Engineer: This site asks a binder to cover exposed hydrophobic side chains, satisfy the backbone groups along a strand, and accommodate acidic and basic residues nearby. The target is holo-[acyl-carrier-protein] synthase from an unclassified Helicobacter, and the binder is a nanobody of 120 residues.

Target sequence: MFEVGIDLIHISRIKDASLKYGEHFLRRFLNEDELKLVTLESNINYQKVAGVWALKEACAKALKTGIGRELSFHDMVYFKTSSAPNLTLSPRALEKFKVKKISVSLSHDKDLLIAICNIFKD

Starting nanobody: EVQLAESGGGLVEPGGSLRLSCAASGRNLYIIIMGWGRQAPGKQRELVATITVSGSTYYVDSVKGRFTISRDNAKNTVYLQMNSLKPEDTAVYYCNAIAKRGNVVTGLSWGQGTQVTVSS

Structure prediction before any mutation:
């Protein structure tokens, strides 16, 4: 069974929240590895931050759940290969939601960023 | 598909130690996360420990301080060092993995398991 989720955001909104609330905001939805991926020499790449946010939101929508008790931000794990962004779930979440395959994509134009998450389930 | 081969199970006295290992293999695999789960008789399988390719770890509370997970990325092999074993650790221990094949991230794959018995 295939499920799809989409999230559309303004990069500036993520940047503004990051600047207003600092590292506490970032750590609410980024783990340590993800934080390293969006940081270069202490400079935060807010387009990358927005991408990770949108991917996690799209994934939650594809699973038809809110982010909270059933699926936390830290149950969704962003990583990058040489060619593309990727998302997986924690082992607990993969079993809970019976997820067999995940594929994601990102696109942006100026301040707009869209994430798509496609999930194959049992 | 990911093939997982566990070893290192056995019988041990309470307070003893065991070291489990598991090798992952398959075509065109990038192993993202490896770990261990366990299933005691009459109970549901529970996750025990996980480790990412970068070395970040997670443990279920009941084993923290007693179990240590590690991995050898060159061999696609994960290890579970189990110290201070208790009768309640008795279970079949299963290796698990999450991989990327091409542009798709897989779900959780499981091995066939190795028995650990802690006799009182």
């Amino acid at each position: 069974m295939f499920e799809v989720g989409i999230d559309l955001i303004h990069i500036s909104r993520i940047k503004d929240a990051s600047l207003k609330y600092g590292e506490h905001f970032l750590r609410r939805f980024l783990n340590e590895d993800e934080l390293k991926l969006v940081t270069l020499e202490s400079n935060i790449n807010y387009q990358k931050v927005a991408g990770v946010w949108a991917l996690k939101e799209a994934c939650a929508k594809a699973l038809k759940t809110g982010i909270g008790r059933e699926l936390s931000f830290h149950d969704m794990v962003y990583f990058k290969t040489s060619s593309a962004p990727n998302l997986t779930l924690s082992p607990r979440a993969l079993e809970k939601f019976k997820v067999k395959k995940i594929s994601v994509s990102l696109s942006h134009d100026k301040d707009l960023l869209i994430a798509i998450c496609n999930i194959f389930k049992d | 598909e990911v093939q997982l081969a566990e070893s290192g199970g056995g019988l041990v006295e309470p307070g003893g130690s065991l070291r489990l290992s598991c090798a992952a293999s398959g075509r065109n695999l990038y192993i993202i996360i490896m770990g261990w789960g366990r299933q005691a008789p009459g109970k549901q399988r529970e996750l025990v420990a996980t480790i990412t390719v970068s070395g970040s770890t997670y443990y279920v509370d009941s084993v923290k301080g007693r179990f240590t997970i590690s991995r050898d990325n060159a061999k696609n092999t994960v290890y579970l060092q189990m110290n201070s074993l208790k009768p309640e650790d008795t279970a079949v221990y299963y290796c698990n993995a999450i991989a990327k094949r091409g542009n798709v991230v897989t779900g959780l794959s499981w091995g066939q398991g190795t028995q650990v018995t802690v006799s009182s």

Numbering runs sequentially along each chain, without an antibody scheme. How do the two meet?

Analyst: Every structure and outcome here is computed, and none is measured. In the binder's CDR3, V105 and G107 form backbone hydrogen bonds with target I102 and K100. Binder L47, T50, I98 and L108 gather around target P91, on a helix where target E95 pairs with framework R45 and W110. CDR1 touches target F79, and CDR2 serines hydrogen-bond to target D33.

Engineer: What's the likely effect of the first trial, I32→D + I33→A + T106→A + L108→I?

Analyst: A predicted loss in binding, so the start remains the working design. Binder I32 lies against target F79 and L108 against target P91, L94 and E95, while I33 and T106 only graze the surface. The variant has no reliable pose. Putting a charge beside an aromatic ring may hurt, but no mutation can be singled out.

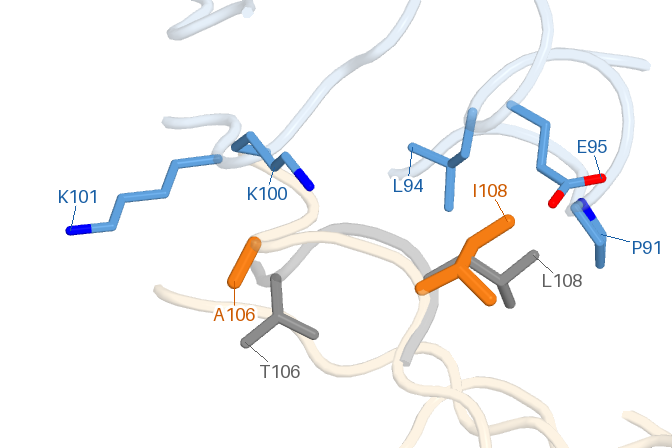
L108→I and T106→A overlaid on the earlier pose near target P91, L94, E95 and K100, with old side chains gray, new ones orange and target residues blue. Throughout, dashed lines are the polar contacts of just the one model drawn; the text follows the consensus of the predictions, so the two can differ.

Engineer: Is the I98→V variant predicted to bind less well than the working design?

Analyst: No, it is predicted to bind better, and it is carried forward. This CDR3 residue loses a methylene, keeping its contact with target L94 and giving up P91. The smaller side chain may let the loop settle more comfortably against the helix.

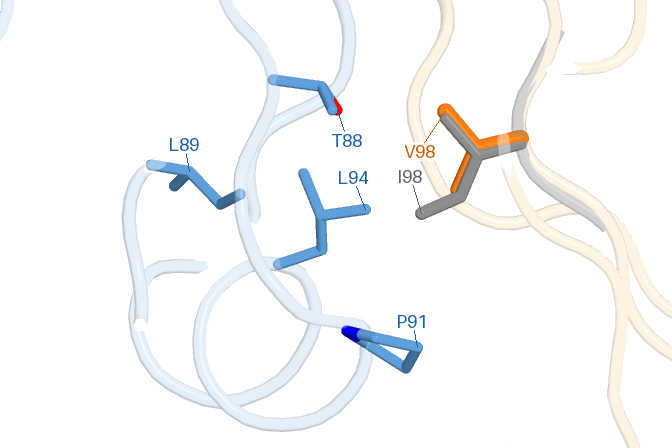
I98→V beside target T88, L89, P91 and L94.

Engineer: What does N103→G do to the predicted affinity?

Analyst: Nothing meaningful, so the working design keeps N103. The CDR3 asparagine only brushes target I102 and S103, and glycine makes no lasting contact. Hydrogen bonds appear elsewhere, from binder T52 to target D33 and from binder K100 to target T81 and N86, without a net benefit.

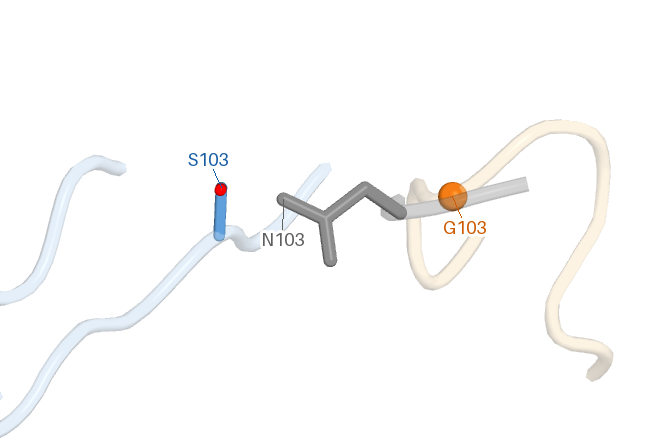
N103→G beside target S103.

Engineer: In the model, does V105→I + G107→Q tighten or loosen the complex?

Analyst: It loosens the modelled complex greatly and is dropped. Both CDR3 positions hydrogen-bond to the target's backbone, and V105 also rests on target F79 and T88. The variant cannot be placed with confidence. Added bulk may disturb the backbone pairing, though either mutation could be responsible.

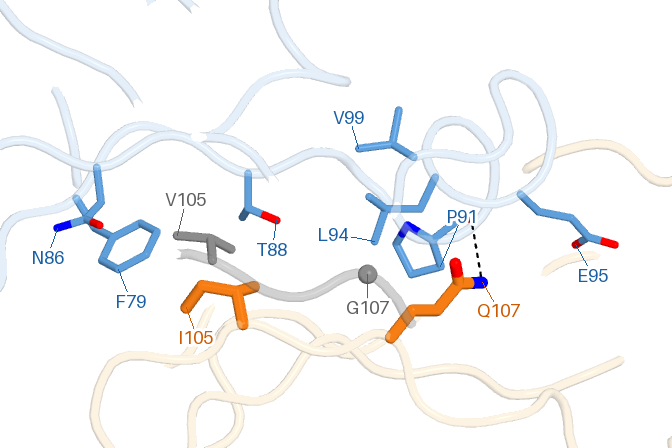
V105→I and G107→Q with target F79, N86, T88, L94 and V99.

Engineer: Is predicted binding enhanced by S56→R?

Analyst: Yes, it is enhanced in the prediction, and R56 joins the working design. The CDR2 serine at this stage hardly reaches target D33. Arginine forms a salt bridge with it and lies against target N31, so its length and positive charge appear to suit this acidic spot.

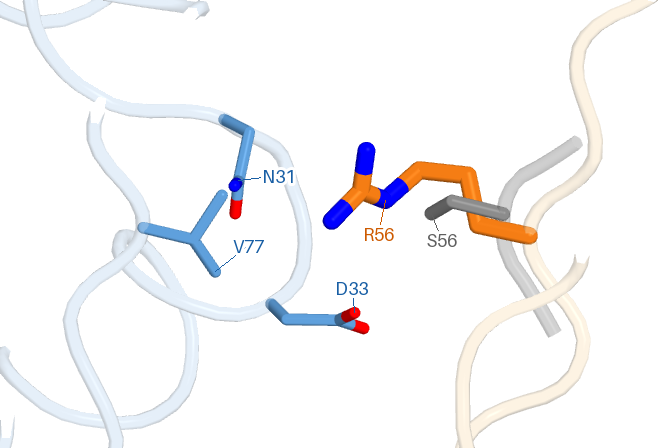
S56→R with target N31, D33 and V77.

Engineer: What's the likely effect of V98→I, which restores the starting residue?

Analyst: The predicted effect is weaker binding, so V98 stays. Isoleucine regains target P91 alongside L94, yet valine is preferred both with and without binder R56. An extra contact need not help, perhaps because making it crowds neighboring residues.

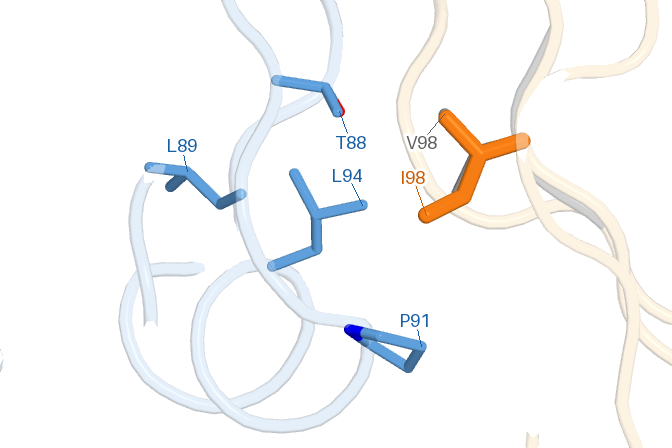
V98→I beside target T88, L89, P91 and L94.

Engineer: Is T50→I + G107→D expected to bind less well than the working design?

Analyst: Yes, far less well in the model, and neither is kept. Binder T50, in CDR2, sits against target P91, and G107 bonds to the backbone of target K100. Both replacements are larger, but with no dependable pose for the variant, the cause stays open.

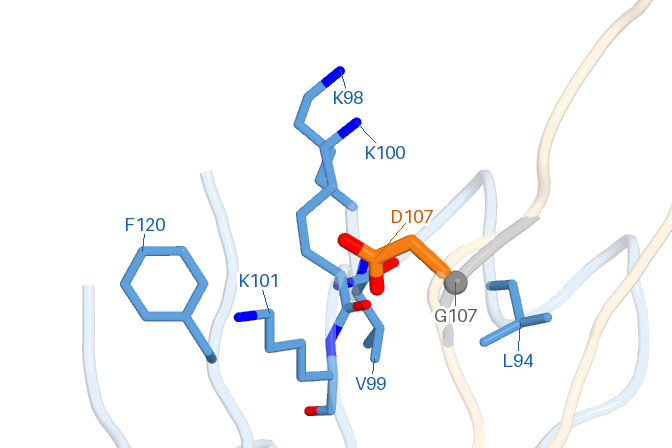
G107→D overlaid on the earlier pose near target L94, V99, K100 and K101.

Engineer: What does K100→V + V104→I do to the binder's affinity?

Analyst: It raises the predicted affinity, and both CDR3 mutations are kept. Binder K100 touches target F79, T81 and N86, whereas valine touches only F79. I104 keeps the contact with target K101, and binder N103 gains a hydrogen bond to target T81. A compact hydrophobic group may suit the aromatic ring better than lysine does, but the gain belongs to the pair.

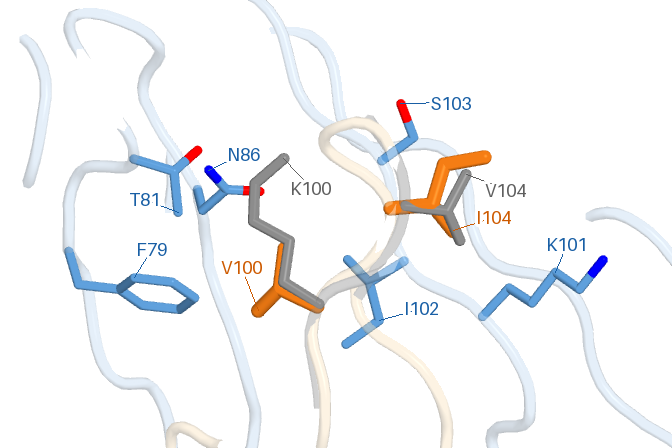
K100→V and V104→I with target F79, T81, N86 and K101.

Engineer: Does Y30→F tighten or loosen the modelled complex?

Analyst: Neither, as predicted binding is about the same, and Y30 stays. This CDR1 tyrosine contacts target F79 and T81, while phenylalanine retains only F79. The hydroxyl and the T81 contact therefore seem to contribute little.

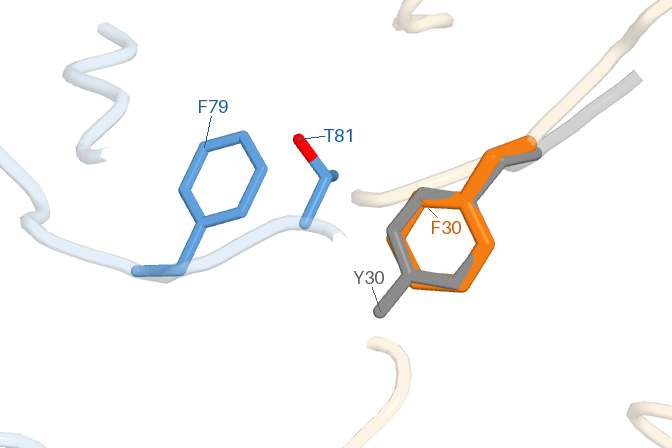
Y30→F beside target F79 and T81.

Engineer: Is binding enhanced by S54→L + V105→P?

Analyst: No, predicted binding is sharply diminished, and the pair is discarded. Leucine lacks the hydroxyl that binder S54 can offer target D33. Proline lacks a backbone amide hydrogen, which could spoil the pairing of binder position 105 with target I102. Both explanations are inferences, since the variant finds no convincing pose.

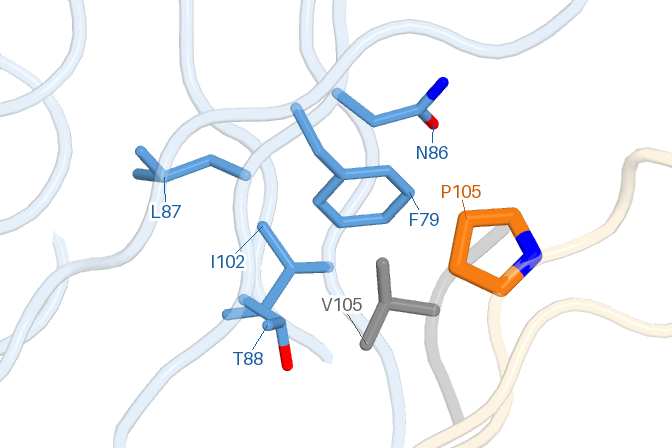
V105→P with target F79, N86, T88 and I102.

Engineer: What's the likely effect of I31→P + I32→V + R56→S + N103→G?

Analyst: A large predicted loss in binding, so the working design stands. Binder position 31 stays off the target, and V32 still meets target F79. S56 trades the salt bridge with target D33 for a hydrogen bond and loses target N31, while G103 gives up the bond to target T81. Binder T52 gains a hydrogen bond to target D33. Losing arginine plausibly hurts, given its earlier benefit, but P31 could also distort CDR1.

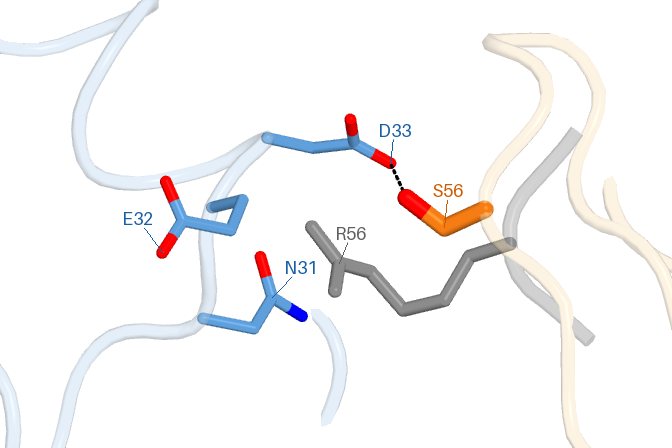
R56→S with target N31, E32 and D33.

Engineer: Does the S54→D variant bind less well than the working design?

Analyst: Yes, it is predicted to bind much less well, and S54 stays. Serine hydrogen-bonds to target D33, whereas aspartate brings a negative charge up against it, making repulsion the likely explanation. Binder N103 also exchanges its bond to target T81 for a backbone hydrogen bond with target S103.

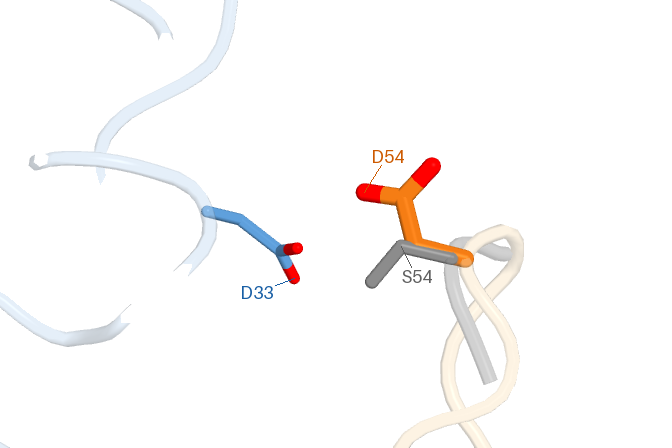
S54→D beside target D33.

Engineer: What does I33→K + R56→Y do to affinity?

Analyst: It lowers the computed affinity steeply, and neither is adopted. Binder I33, in CDR1, now rests on target P91, a nonpolar surface that offers little to a lysine's charge. Tyrosine cannot reproduce the salt bridge from binder R56 to target D33. Either could matter, and there is no trustworthy pose to distinguish them.

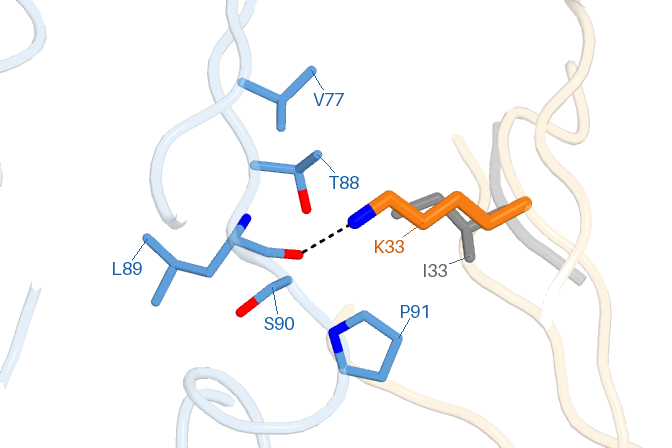
I33→K with target V77, T88, S90 and P91.

Engineer: In the model, does G107→R tighten or loosen the complex?

Analyst: It loosens the modelled complex greatly, so glycine stays. The backbone hydrogen bond with target K100 survives, and arginine adds contact with that lysine. Like charges might be unfavorable, or the loop may need glycine's small size and flexibility.

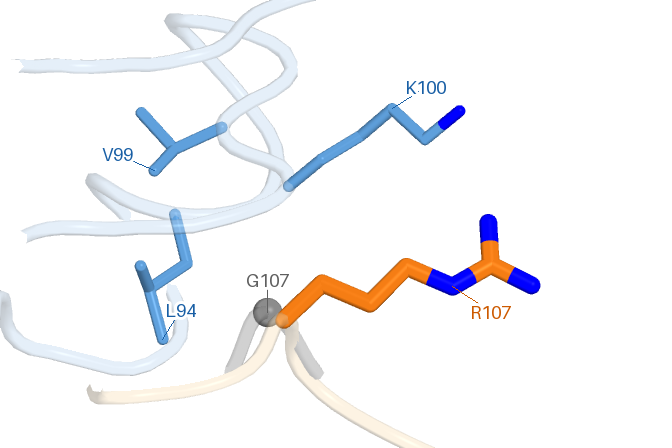
G107→R beside target L94, V99 and K100.

Engineer: Is binding enhanced by N28→G + I32→P + Y58→T + N103→G?

Analyst: Yes, predicted binding is enhanced, and all four enter the working design. Binder positions 28 in CDR1 and 58 in CDR2 have no persistent target contact before or after, and P32 keeps target F79. G103 loses the hydrogen bond to target T81 and only skims N86 and S103, while binder V98 leaves target L94. These contacts do not explain the gain. Glycine and proline may alter the loops' preferred shapes, but no mutation earns individual credit.

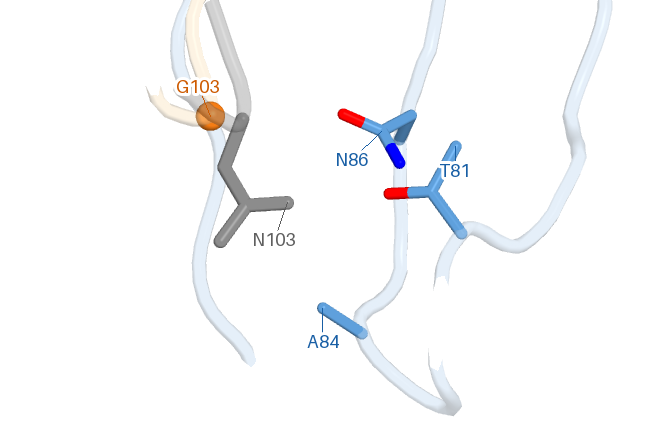
N103→G with target T81, A84 and N86.

Engineer: What's the likely effect of G107→E?

Analyst: A large computed loss in binding, and it is rejected. Glutamate keeps the backbone bond, lies against target K100 and forms a salt bridge with it. Binder V98 regains target L94, while binder V105 loses target N86. Since either charge fares badly here, as do the combinations containing glutamine or aspartate, the position probably needs glycine's size or backbone freedom.

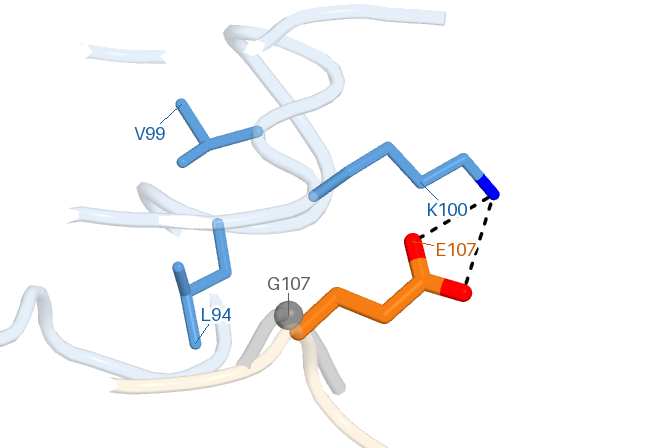
G107→E beside target L94, V99 and K100.

Engineer: Is L108→W predicted to bind less well than the working design?

Analyst: Yes, far less well by prediction, so L108 stays. Leucine covers target P91, L94 and E95, and tryptophan misses E95. Elsewhere, binder I33 loses target P91, binder L47 loses target R92, and binder R56 loses its salt bridge to target D33. Such scattered losses suggest that the large ring shifts how the whole nanobody sits.

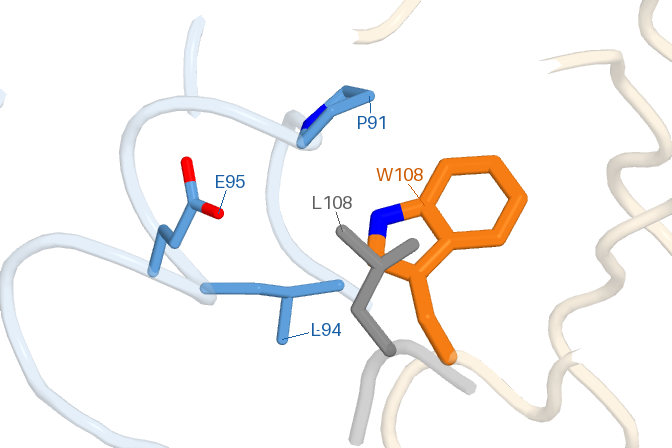
L108→W against target P91, L94 and E95.

Engineer: What does P32→I + I104→L + V105→I + L108→R do to affinity?

Analyst: It lowers the expected affinity greatly, leaving the working design unchanged. Binder P32 touches target F79, and I104 touches target K101. Binder V105 nestles among target F79, N86, T88 and I102, and L108 covers the target helix. The variant's placement is uncertain. Crowding at 105 or a long charged side chain at 108 is plausible, but neither is tested alone.

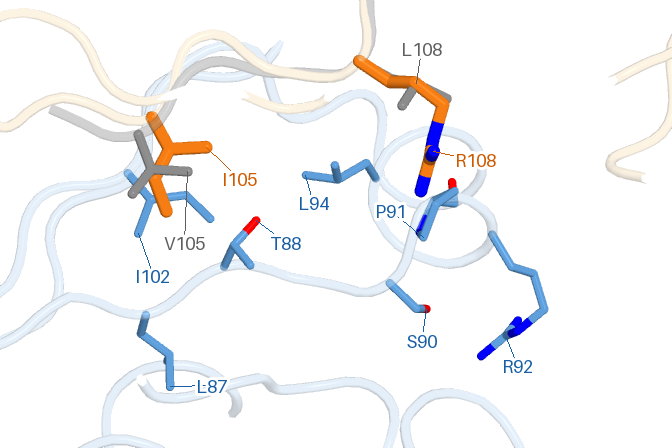
V105→I and L108→R overlaid on the earlier pose near target T88, P91, L94 and I102.

Engineer: Which design comes out best overall?

Analyst: The one carrying N28→G + I32→P + S56→R + Y58→T + I98→V + K100→V + N103→G + V104→I. It is predicted to bind far better than the start, with a confidently modelled interface.

Final sequence: EVQLAESGGGLVEPGGSLRLSCAASGRGLYIPIMGWGRQAPGKQRELVATITVSGRTTYVDSVKGRFTISRDNAKNTVYLQMNSLKPEDTAVYYCNAVAVRGGIVTGLSWGQGTQVTVSS

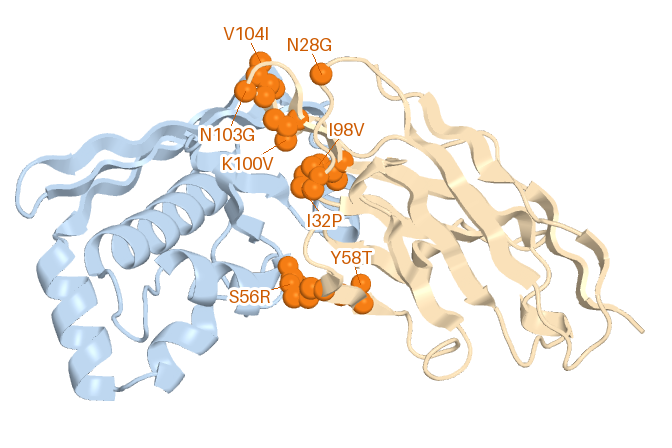
The whole final complex, with the target pale blue, the binder pale orange and side chains that differ from the start as orange spheres.

Engineer: What does this target want from a binder?

Analyst: The predictions favor a CDR3 that pairs its backbone with target K100 and I102, through glycine at binder 107 and valine at 105. The case for glycine is more direct, because V105 changes only in combination. They also favor modestly sized side chains at the hydrophobic patches: binder L108, I33, L47 and T50 around target P91, with valine over isoleucine at 98, and binder P32, V100 and V105 around target F79. Either tyrosine or phenylalanine serves at binder 30.

At the acidic residues, the predictions favor complementary partners. Target D33 takes a hydrogen bond from binder S54 and a salt bridge from R56. Target E95 pairs with framework R45 and W110, though no trial varies those. The changes to avoid are a negative charge at binder 54, a bulky ring at 108, and a larger residue at 107, even one that adds a salt bridge.